The target was GrlR, a negative regulator of type III secretion, from an unclassified Nitrospira.

Target sequence: MKIDGLWTIEFISTLHLVGSGVVVLNDKRLLGGDEGYYYSGHYDTENGQFSGTIDVTRYNLKSLSVLGDIGQYTLKLEGQVQDYQIEGTAWMESNPNRQLRIVGTKKAEL

Starting nanobody, numbered sequentially along the chain: QVQLVESGGGLVQPGRSLRLSCAASGYTGIKFYIAWYRQAPGKQRELVASIWGRGVTEYADSVKGRFTISRDNGKNTVYLQMNSLKPEDTAVYYCNVGLLQYWGQGTQVTVSS

Co-folded model of the target and the binder:
Amino acid sequence: MKIDGLWTIEFISTLHLVGSGVVVLNDKRLLGGDEGYYYSGHYDTENGQFSGTIDVTRYNLKSLSVLGDIGQYTLKLEGQVQDYQIEGTAWMESNPNRQLRIVGTKKAEL
Amino acid sequence: QVQLVESGGGLVQPGRSLRLSCAASGYTGIKFYIAWYRQAPGKQRELVASIWGRGVTEYADSVKGRFTISRDNGKNTVYLQMNSLKPEDTAVYYCNVGLLQYWGQGTQVTVSS
């Protein structure tokens, strides 16, 4: 199944904070955001698995990340795609014990 | 179809051990997150132990030092080693894969003299 598309995501961090957002995956590029942060990065896919690196940047000064009070950070991510769902793990490059569990659902094709 | 099947429960005396297993089929995401919960009669379901995708584990205070969560991604199975069992550990034990909200049917653990 082609991973390119519009996806909704939900995530919980090792700080036990819940968040959600929207991403577009297109030709190895990931762009998206949530109420407080926007995301920009790249991913690769192989045999239903994906991996990537995402820069996360605050644009809403009143918002806090599910990973703590930080305005800019880089996530590494790994996951898998099955049907119209993705599931994976992300972690802060600067502090790998700060992790996310992530699920996503494809809502539209490009 | 995703299925989570718990096994290994039973009736044991206080101080004994049990090893629970949760075998997943139709789903391989236990490598990203999986947890054990338990529910005693008349009580809310509570988190017992969890293991995250990069290896962080968490335990309820009541079981810390006695229980160990582990997983075998090759067998698509998660385990809960339960040592030094106490009557208050009596409950139905469930595995759960977090945000996808898949739950097993549970396995009964009864600790009684």
């Amino acid at each position: 199944m082609k991973i390119d598309g519009l996806w909704t995501i939900e995530f919980i961090s090792t700080l036990h904070l819940v968040g959600s957002g929207v991403v577009v995956l297109n030709d190895k590029r990931l762009l998206g955001g949530d109420e407080g942060y926007y995301y920009s990065g790249h991913y690769d896919t192989e045999n239903g698995q994906f991996s990537g690196t995402i820069d996360v940047t605050r644009y809403n000064l009143k918002s806090l990340s599910v990973l703590g009070d930080i305005g800019q950070y880089t996530l590494k991510l790994e996951g898998q795609v099955q049907d119209y769902q993705i599931e994976g793990t992300a972690w802060m490059e600067s502090n790998p014990n700060r992790q996310l569990r992530i699920v996503g659902t494809k809502k539209a094709e490009l | 179809q995703v299925q989570l099947v718990e096994s290994g429960g039973g009736l044991v005396q206080p101080g004994r051990s049990l090893r629970l297993s949760c075998a997943a089929s139709g789903y391989t995401g236990i490598k990203f997150y999986i947890a054990w919960y338990r529910q005693a009669p008349g009580k809310q379901r509570e988190l017992v132990a969890s293991i995250w995708g990069r290896g962080v584990t968490e335990y309820a205070d009541s079981v810390k030092g006695r229980f160990t969560i582990s997983r075998d991604n090759g067998k698509n199975t998660v385990y809960l080693q339960m040592n030094s069992l106490k009557p208050e550990d009596t409950a139905v034990y469930y595995c759960n894969v977090g945000l996808l909200q898949y739950w097993g049917q549970g396995t009964q653990v009864t600790v009684s003299s």

All structures and binding changes described here were computed predictions, not measurements.

## Mutant 1

The first mutant carried p.Phe32Leu/p.Glu58Arg/p.Tyr102Phe. In the binder's first recognition loop, CDR1, Phe32 lay against target Gly79, Gln80, Glu87 and Gly88, with a backbone hydrogen bond to target Thr89. Binder Glu58 in CDR2 hydrogen-bonded to target His16, while Tyr102 in CDR3 had no persistent partner.

With these mutations in place, predicted binding was far weaker than for the starting design, which remained the incumbent, or best design so far. The mutant could not be placed reliably on the target. Glycines leave backbone exposed, and a flat ring may have covered that surface better than branched leucine.

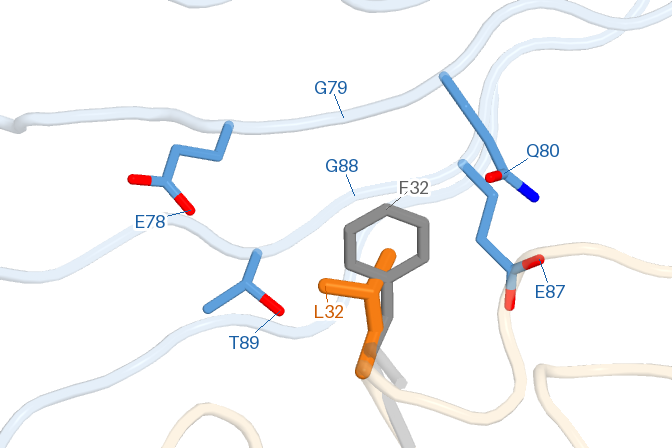
Binder p.Phe32Leu is overlaid on the incumbent's pose near target Gln80 and Glu87, with the old side chain gray, the new one orange and target residues blue. In every panel, a dashed line is a polar contact in that particular model; some don't hold up in repeat predictions, and the text doesn't count them.

## Mutant 2

Next came p.Phe32Leu/p.Gly53Ile/p.Arg54Tyr, which removed the same ring and altered CDR2. Binder Gly53 grazed target Thr89 and Gln99. Binder Arg54 formed a salt bridge with target Glu78, rested against target Thr89, Trp91 and Gln99, and made a backbone hydrogen bond to the last.

Given these mutations, the binder was expected to bind far worse. No dependable complex emerged. Neutral tyrosine cannot form a salt bridge, which was one plausible cost among several.

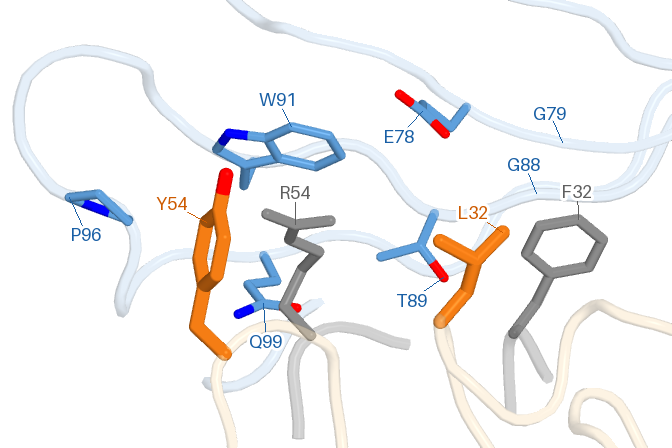
Binder p.Phe32Leu/p.Arg54Tyr is shown with target Glu78, Thr89 and Trp91.

## Mutant 3

In p.Lys31Arg/p.Phe32Tyr/p.Ile34Ala, every change fell in CDR1. Binder Lys31 hydrogen-bonded to target Gln49 and Gln80, binder Phe32 covered the target's glycine patch, and binder Ile34 made no lasting contact.

The predicted effect on binding, judged against the incumbent, was a large reduction. The binding geometry was uncertain. Tyrosine's added hydroxyl may have crowded the target backbone, though its effect was not isolated.

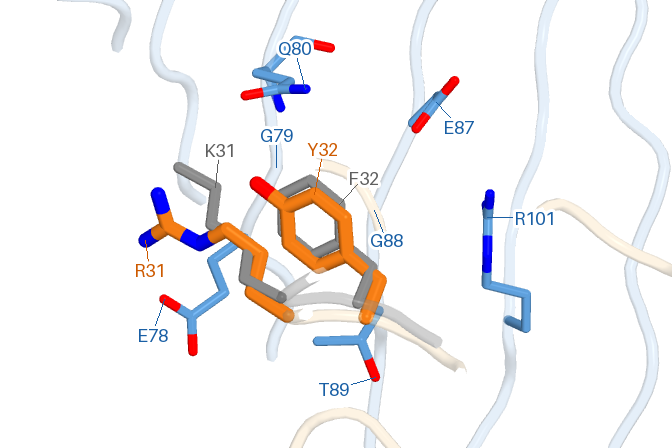
Binder p.Lys31Arg/p.Phe32Tyr appears beside target Gln80, Glu87 and Gly88.

## Mutant 4

The mutations were p.Gly29Ala/p.Trp52Ile/p.Arg54Tyr. Gly29 in CDR1 brushed target Gln80 and Glu87. In CDR2, near the salt-bridging Arg54, Trp52 spread across target Ile12, Ser13, Thr14, Gln99, Leu100 and Arg101.

With this set in place, modelled binding was much weaker than the incumbent's. New contacts could not be assigned, but isoleucine probably could not cover the area of tryptophan's double ring, and the charge facing target Glu78 was gone too.

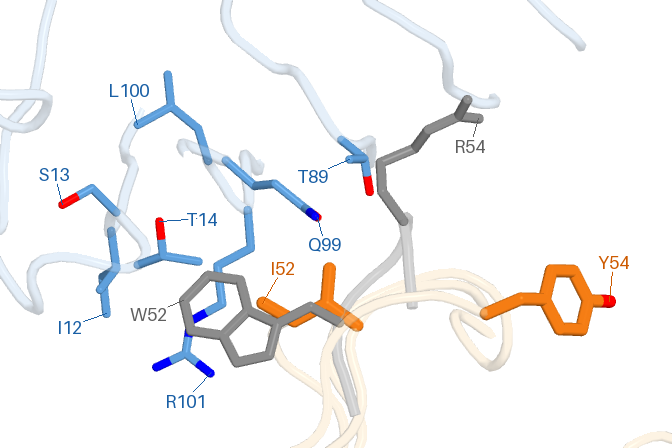
Binder p.Trp52Ile/p.Arg54Tyr is overlaid on the incumbent's pose near target Ile12, Gln99 and Arg101.

## Mutant 5

The pair p.Tyr27His/p.Leu99Gly involved separate loops. Tyr27 in CDR1 leaned on and hydrogen-bonded to target Glu87. Leu99 in CDR3 nestled among target Phe11, Ile12, Arg101, Ile102 and Val103.

Given this pair, the binder was predicted to bind far worse. It found no convincing position. Glycine has no side chain, so it likely left a largely hydrophobic patch uncovered.

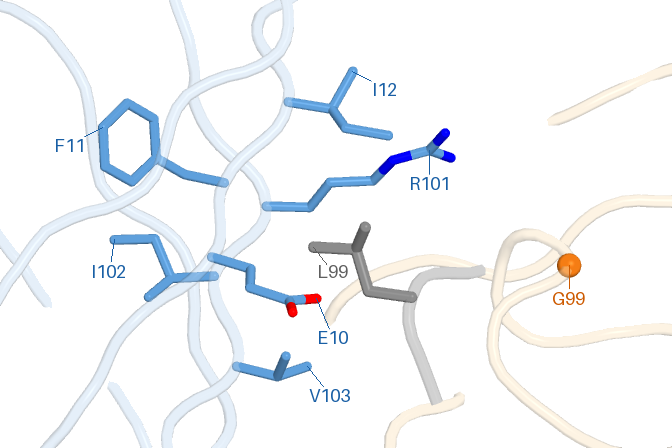
Binder p.Leu99Gly is superimposed on the incumbent's pose by target Phe11, Ile12 and Val103.

## Mutant 6

With p.Gly29Asp/p.Phe32Tyr/p.Arg54Asn, the binder exchanged its glycine near target Glu87, its ring on the glycine patch and its partner for target Glu78.

The computed effect was a steep reduction in binding relative to the incumbent. No reliable pose was available. Adding an acid while removing a base may have been unfavorable opposite those target glutamates.

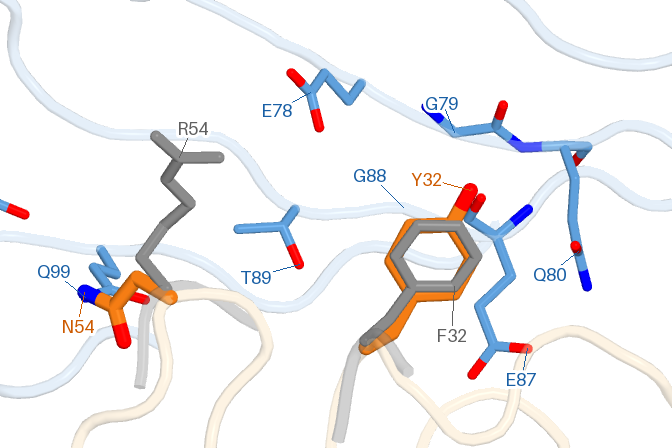
Binder p.Phe32Tyr/p.Arg54Asn is laid over the incumbent's pose near target Glu78, Glu87 and Thr89.

## Mutant 7

The set p.Gly29Lys/p.Lys31Leu/p.Leu100Tyr replaced the lightly touching CDR1 glycine, the lysine bonded to target Gln49 and Gln80, and a CDR3 leucine resting on target Val103.

With these in place, predicted binding was far weaker than for the incumbent. The arrangement was unresolved. Leucine's side chain cannot supply lysine's hydrogen bonds, and added bulk at the other sites may also have mattered.

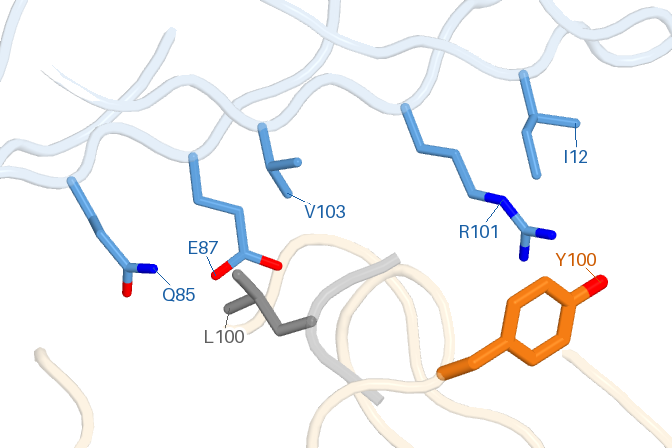
Binder p.Leu100Tyr is overlaid on the incumbent's pose beside target Gln85, Glu87 and Val103.

## Mutant 8

In p.Tyr27Gln/p.Arg54Tyr/p.Tyr102Trp, the binder's partners for target Glu87 and Glu78 changed, along with the unengaged CDR3 tyrosine.

So altered, the binder was expected to bind much worse. It had no trustworthy placement, perhaps because its hold on both glutamates was disturbed at once.

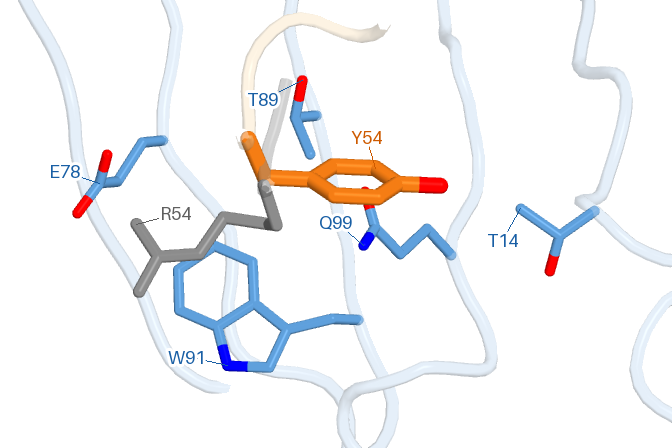
Binder p.Arg54Tyr is superimposed on the incumbent's pose near target Glu78, Trp91 and Gln99.

## Mutant 9

This mutant combined p.Phe32Leu/p.Gly53Glu/p.Leu99Ile. The old residues respectively covered the target's glycine patch, skimmed target Thr89 and Gln99, and occupied the hydrophobic patch around target Ile12.

Against the incumbent, the predicted effect was a large loss of binding. Contacts could not be read with confidence. Isoleucine branches closer to the backbone than leucine, so even that conservative swap may have compounded the loss of the ring.

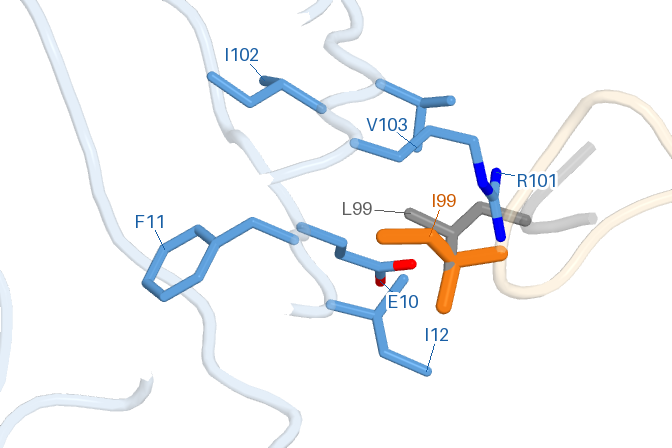
Binder p.Leu99Ile is shown among target Phe11, Ile12 and Val103.

## Mutant 10

The mutations p.Gly29Phe/p.Glu58Asn/p.Leu99Ile affected the binder's light touch on target Gln80 and Glu87, its hydrogen bond to target His16, and its leucine on the hydrophobic patch.

With them in place, computed binding was far weaker than the incumbent's. No clear pose resulted. Glycine permits backbone shapes that other residues resist, so strain in CDR1 was one possible contributor.

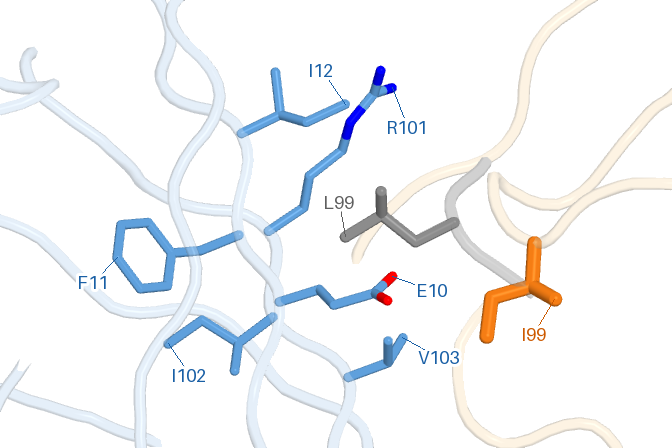
Binder p.Leu99Ile is laid over the incumbent's pose beside target Ile12, Arg101 and Val103.

## Mutant 11

In p.Gly29Tyr/p.Gly55Asp/p.Tyr102Leu, the binder changed at the margins of the interface. Its Gly29 grazed target Gln80 and Glu87, its CDR2 Gly55 grazed target Gln99, and its Tyr102 had no regular contact.

Given these mutations, the binder was predicted to bind far worse. It could not be positioned with confidence. The old contacts did not explain so large a loss, although altered loop shape might.

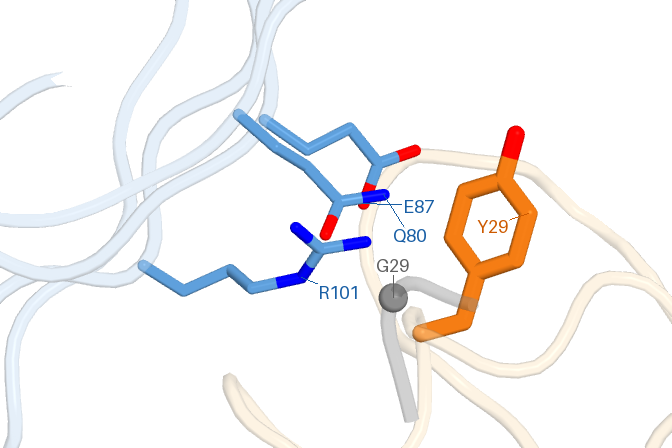
Binder p.Gly29Tyr appears with target Gln80, Glu87 and Arg101.

## Mutant 12

The set p.Lys31Arg/p.Phe32His/p.Gly98Ala replaced the lysine bonded to target Gln49 and Gln80, the ring on the glycine patch, and a CDR3 glycine without a stable contact.

The predicted effect on binding, judged against the incumbent, was an improvement, and all three mutations were carried forward.

Binder His32 still lay against target Glu87 and Gly88, and it hydrogen-bonded to target Gln80 and Thr89 and to the backbone of target Glu87 and Thr89. Target Arg101 gained a backbone hydrogen bond with binder Ala98 and a hydrogen bond with binder Tyr27. Meanwhile, binder Arg31 only brushed target Gln80, and binder Thr28 lost its bond to that residue.

Histidine plausibly suited the site by combining a compact, flat ring with polar nitrogens, but the credit could not be divided. Because binder Arg31 also appeared in mutant 3, it was unlikely to explain that loss alone.

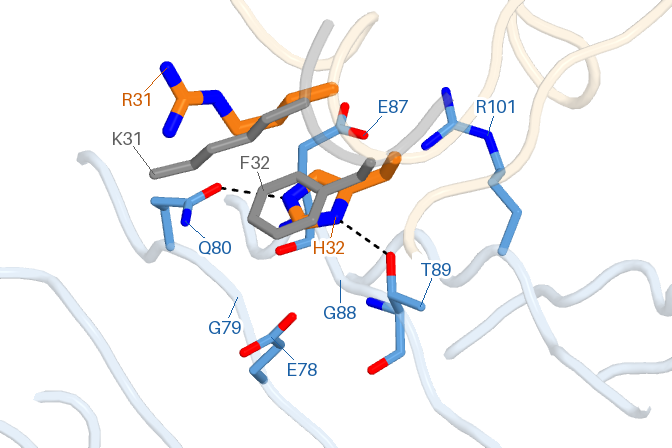
Binder p.Lys31Arg/p.Phe32His is shown beside target Gln80, Glu87, Gly88 and Thr89.

## Mutant 13

The new incumbent received p.Trp52Val/p.Arg54His. Its Trp52 covered target Ile12, Ser13, Thr14, Gln99 and Arg101, and its Arg54 still paired with target Glu78.

With both replaced, predicted binding was much weaker. No credible complex formed. Valine offers far less surface than tryptophan, and histidine is shorter than arginine and mostly neutral, so packing and charge pairing probably both suffered.

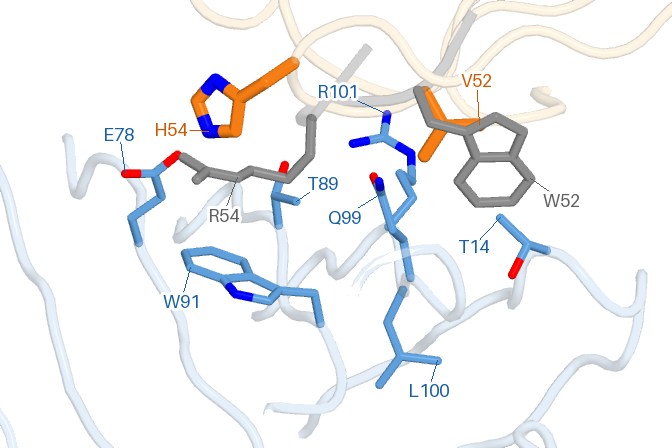
Binder p.Trp52Val/p.Arg54His is overlaid on the incumbent's pose near target Glu78, Trp91 and Gln99.

## Mutant 14

In p.Trp52Tyr/p.Gly53Asn/p.Glu58Tyr, CDR2 exchanged that broadly packed tryptophan, the glycine near target Thr89 and Gln99, and the glutamate bonded to target His16.

Given this set, the binder was expected to bind far worse than the incumbent. Its placement was uncertain. A smaller aromatic ring may not have replaced tryptophan adequately, though either companion mutation could have been responsible.

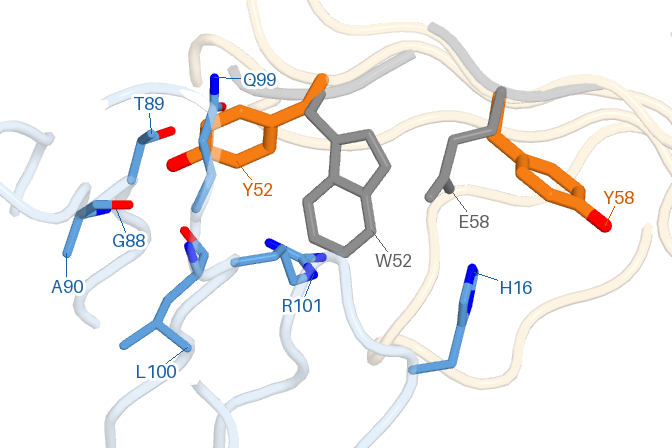
Binder p.Trp52Tyr/p.Glu58Tyr is superimposed on the incumbent's pose by target His16, Gln99 and Arg101.

## Mutant 15

The next pair was p.Tyr27Ser/p.Arg54Tyr. Binder Tyr27 by now hydrogen-bonded to both target Glu87 and Arg101, while binder Arg54 held target Glu78.

The modelled effect on binding was a large reduction from the incumbent. No new contacts could be trusted. Serine kept a hydroxyl but probably lacked tyrosine's reach, and the salt-bridging charge was again removed.

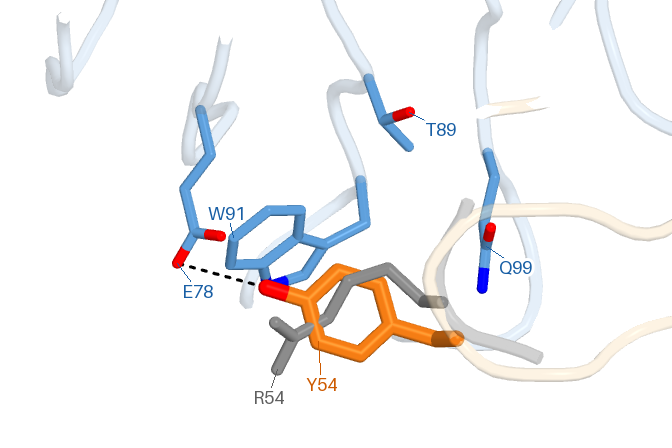
Binder p.Arg54Tyr appears with target Glu78, Thr89, Trp91 and Gln99.

## Mutant 16

This mutant carried p.Glu58Asp/p.Leu99Ile/p.Leu100Phe. In the incumbent, Glu58 bonded to target His16, Leu99 touched target Glu10, Phe11, Ile12, Arg101 and Val103, and Leu100 touched target Val103.

With these mutations in place, predicted binding was far weaker. Binder Asp58 kept the hydrogen bond and also rested against target His16. However, binder Ile99 retained only target Arg101 and Val103, binder Phe100 merely grazed target Gln85, and binder Ala98 lost its backbone bond. This pointed to poorer CDR3 seating as the likelier cause.

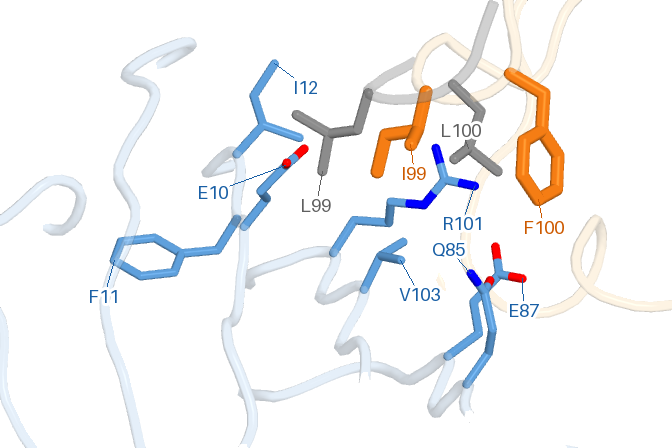
Binder p.Leu99Ile/p.Leu100Phe is shown near target Ile12, Gln85, Arg101 and Val103.

## Mutant 17

The pair p.Ile34Ala/p.Leu100Arg changed a CDR1 residue with no lasting target contact and the CDR3 leucine on target Val103.

Given this pair, the binder was predicted to bind better, and it became the incumbent with both mutations retained.

Binder Arg100 kept contact with target Val103, extended along target Gln85 and Glu87, formed a salt bridge with that glutamate and hydrogen-bonded to the backbone of target Ile86. Arginine's hydrocarbon stem can pack while its charged tip reaches polar partners, which apparently outweighed the nearby positive charge of target Arg101. Binder Ala34 remained unengaged, but an indirect contribution could not be excluded. Its presence here also left binder Tyr32 the leading suspect in mutant 3.

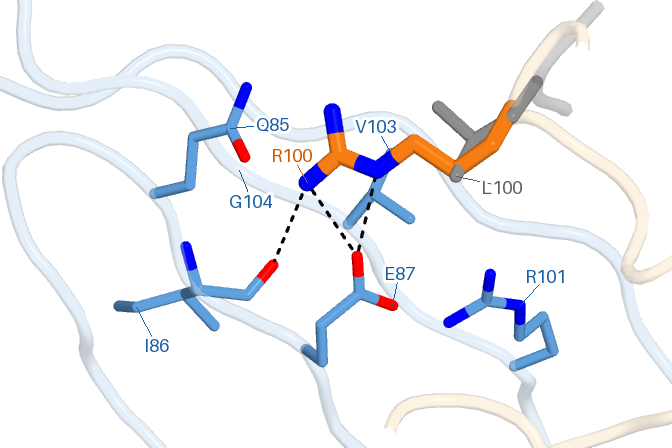
Binder p.Leu100Arg appears beside target Gln85, Ile86, Glu87, Arg101 and Val103.

## Mutant 18

In p.Ala98Glu/p.Leu99Ile, CDR3 exchanged the alanine with a backbone bond to target Arg101 and the leucine on the hydrophobic patch.

The predicted effect on binding, judged against the incumbent, was a reduction. Binder Glu98 scarcely met target Arg101 despite their opposite charges. Binder Ile99 kept target Glu10, Phe11, Ile12 and Val103 but lost target Arg101, and binder Trp52 lost its packing against target Gln99. A looser fit around the target arginine was the likely cost, since nearby opposite charges need suitable geometry to pair.

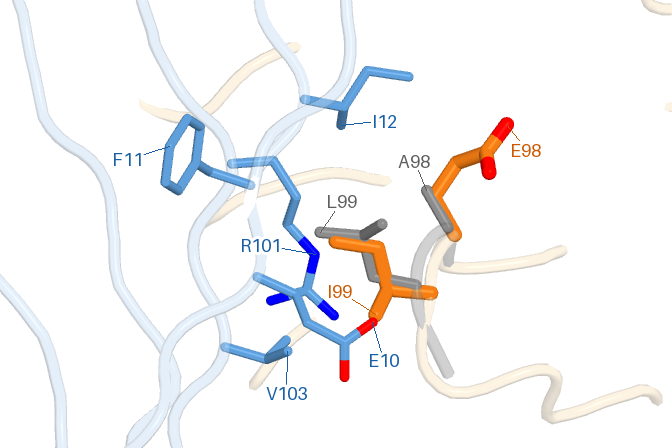
Binder p.Ala98Glu/p.Leu99Ile is shown with target Ile12, Arg101 and Val103.

## Mutant 19

The mutations p.Tyr27Leu/p.His32Gln replaced the CDR1 tyrosine bonded to target Glu87 and Arg101 and the histidine bonded to target Gln80, Glu87 and Thr89.

With both in place, computed binding was far weaker than for the incumbent. No reliable pose emerged. Leucine lacks a hydroxyl and glutamine, although polar, lacks a ring, so either might have broken the combination of packing and hydrogen bonding.

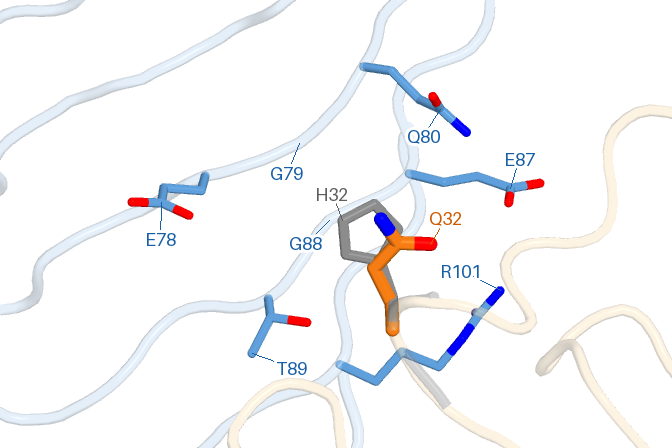
Binder p.His32Gln appears near target Gln80, Glu87, Gly88 and Thr89.

## What the target favored

The best design was mutant 17, carrying p.Lys31Arg/p.Phe32His/p.Ile34Ala/p.Gly98Ala/p.Leu100Arg. It was predicted to bind far better than the starting nanobody, with a confidently modelled interface.

Final sequence: QVQLVESGGGLVQPGRSLRLSCAASGYTGIRHYAAWYRQAPGKQRELVASIWGRGVTEYADSVKGRFTISRDNGKNTVYLQMNSLKPEDTAVYYCNVALRQYWGQGTQVTVSS

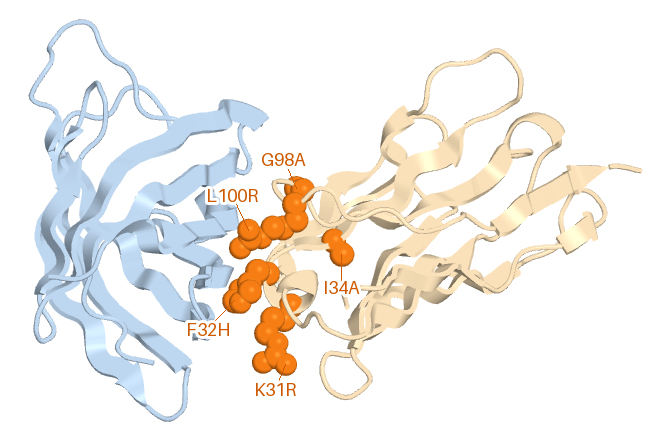
The final complex shows the target in pale blue and the binder in pale orange, with side chains that differ from the start as orange spheres.

In CDR1, the predictions favored rings that also hydrogen-bond: Tyr27 facing target Glu87 and Arg101, and compact His32 against the target strand at Gly88. In CDR2, they favored broad Trp52 for packing, long, positive Arg54 for target Glu78, and a hydrogen-bonding residue such as Glu58 for target His16. In CDR3, they favored small Ala98 with its backbone bond to target Arg101, Leu99 on the hydrophobic patch, and Arg100 reaching from target Val103 to target Glu87.

The predictions disfavored designs that shrank binder Trp52, removed the charge of binder Arg54, reshaped binder Leu99, put an aromatic residue at binder position 100, or replaced binder Tyr27 or glycines 29, 53 and 55. Because mutations always came in groups, these individual preferences remained inferences. Overall, the favored designs preserved the existing packing while adding polar contacts around target Glu87, Thr89 and Arg101.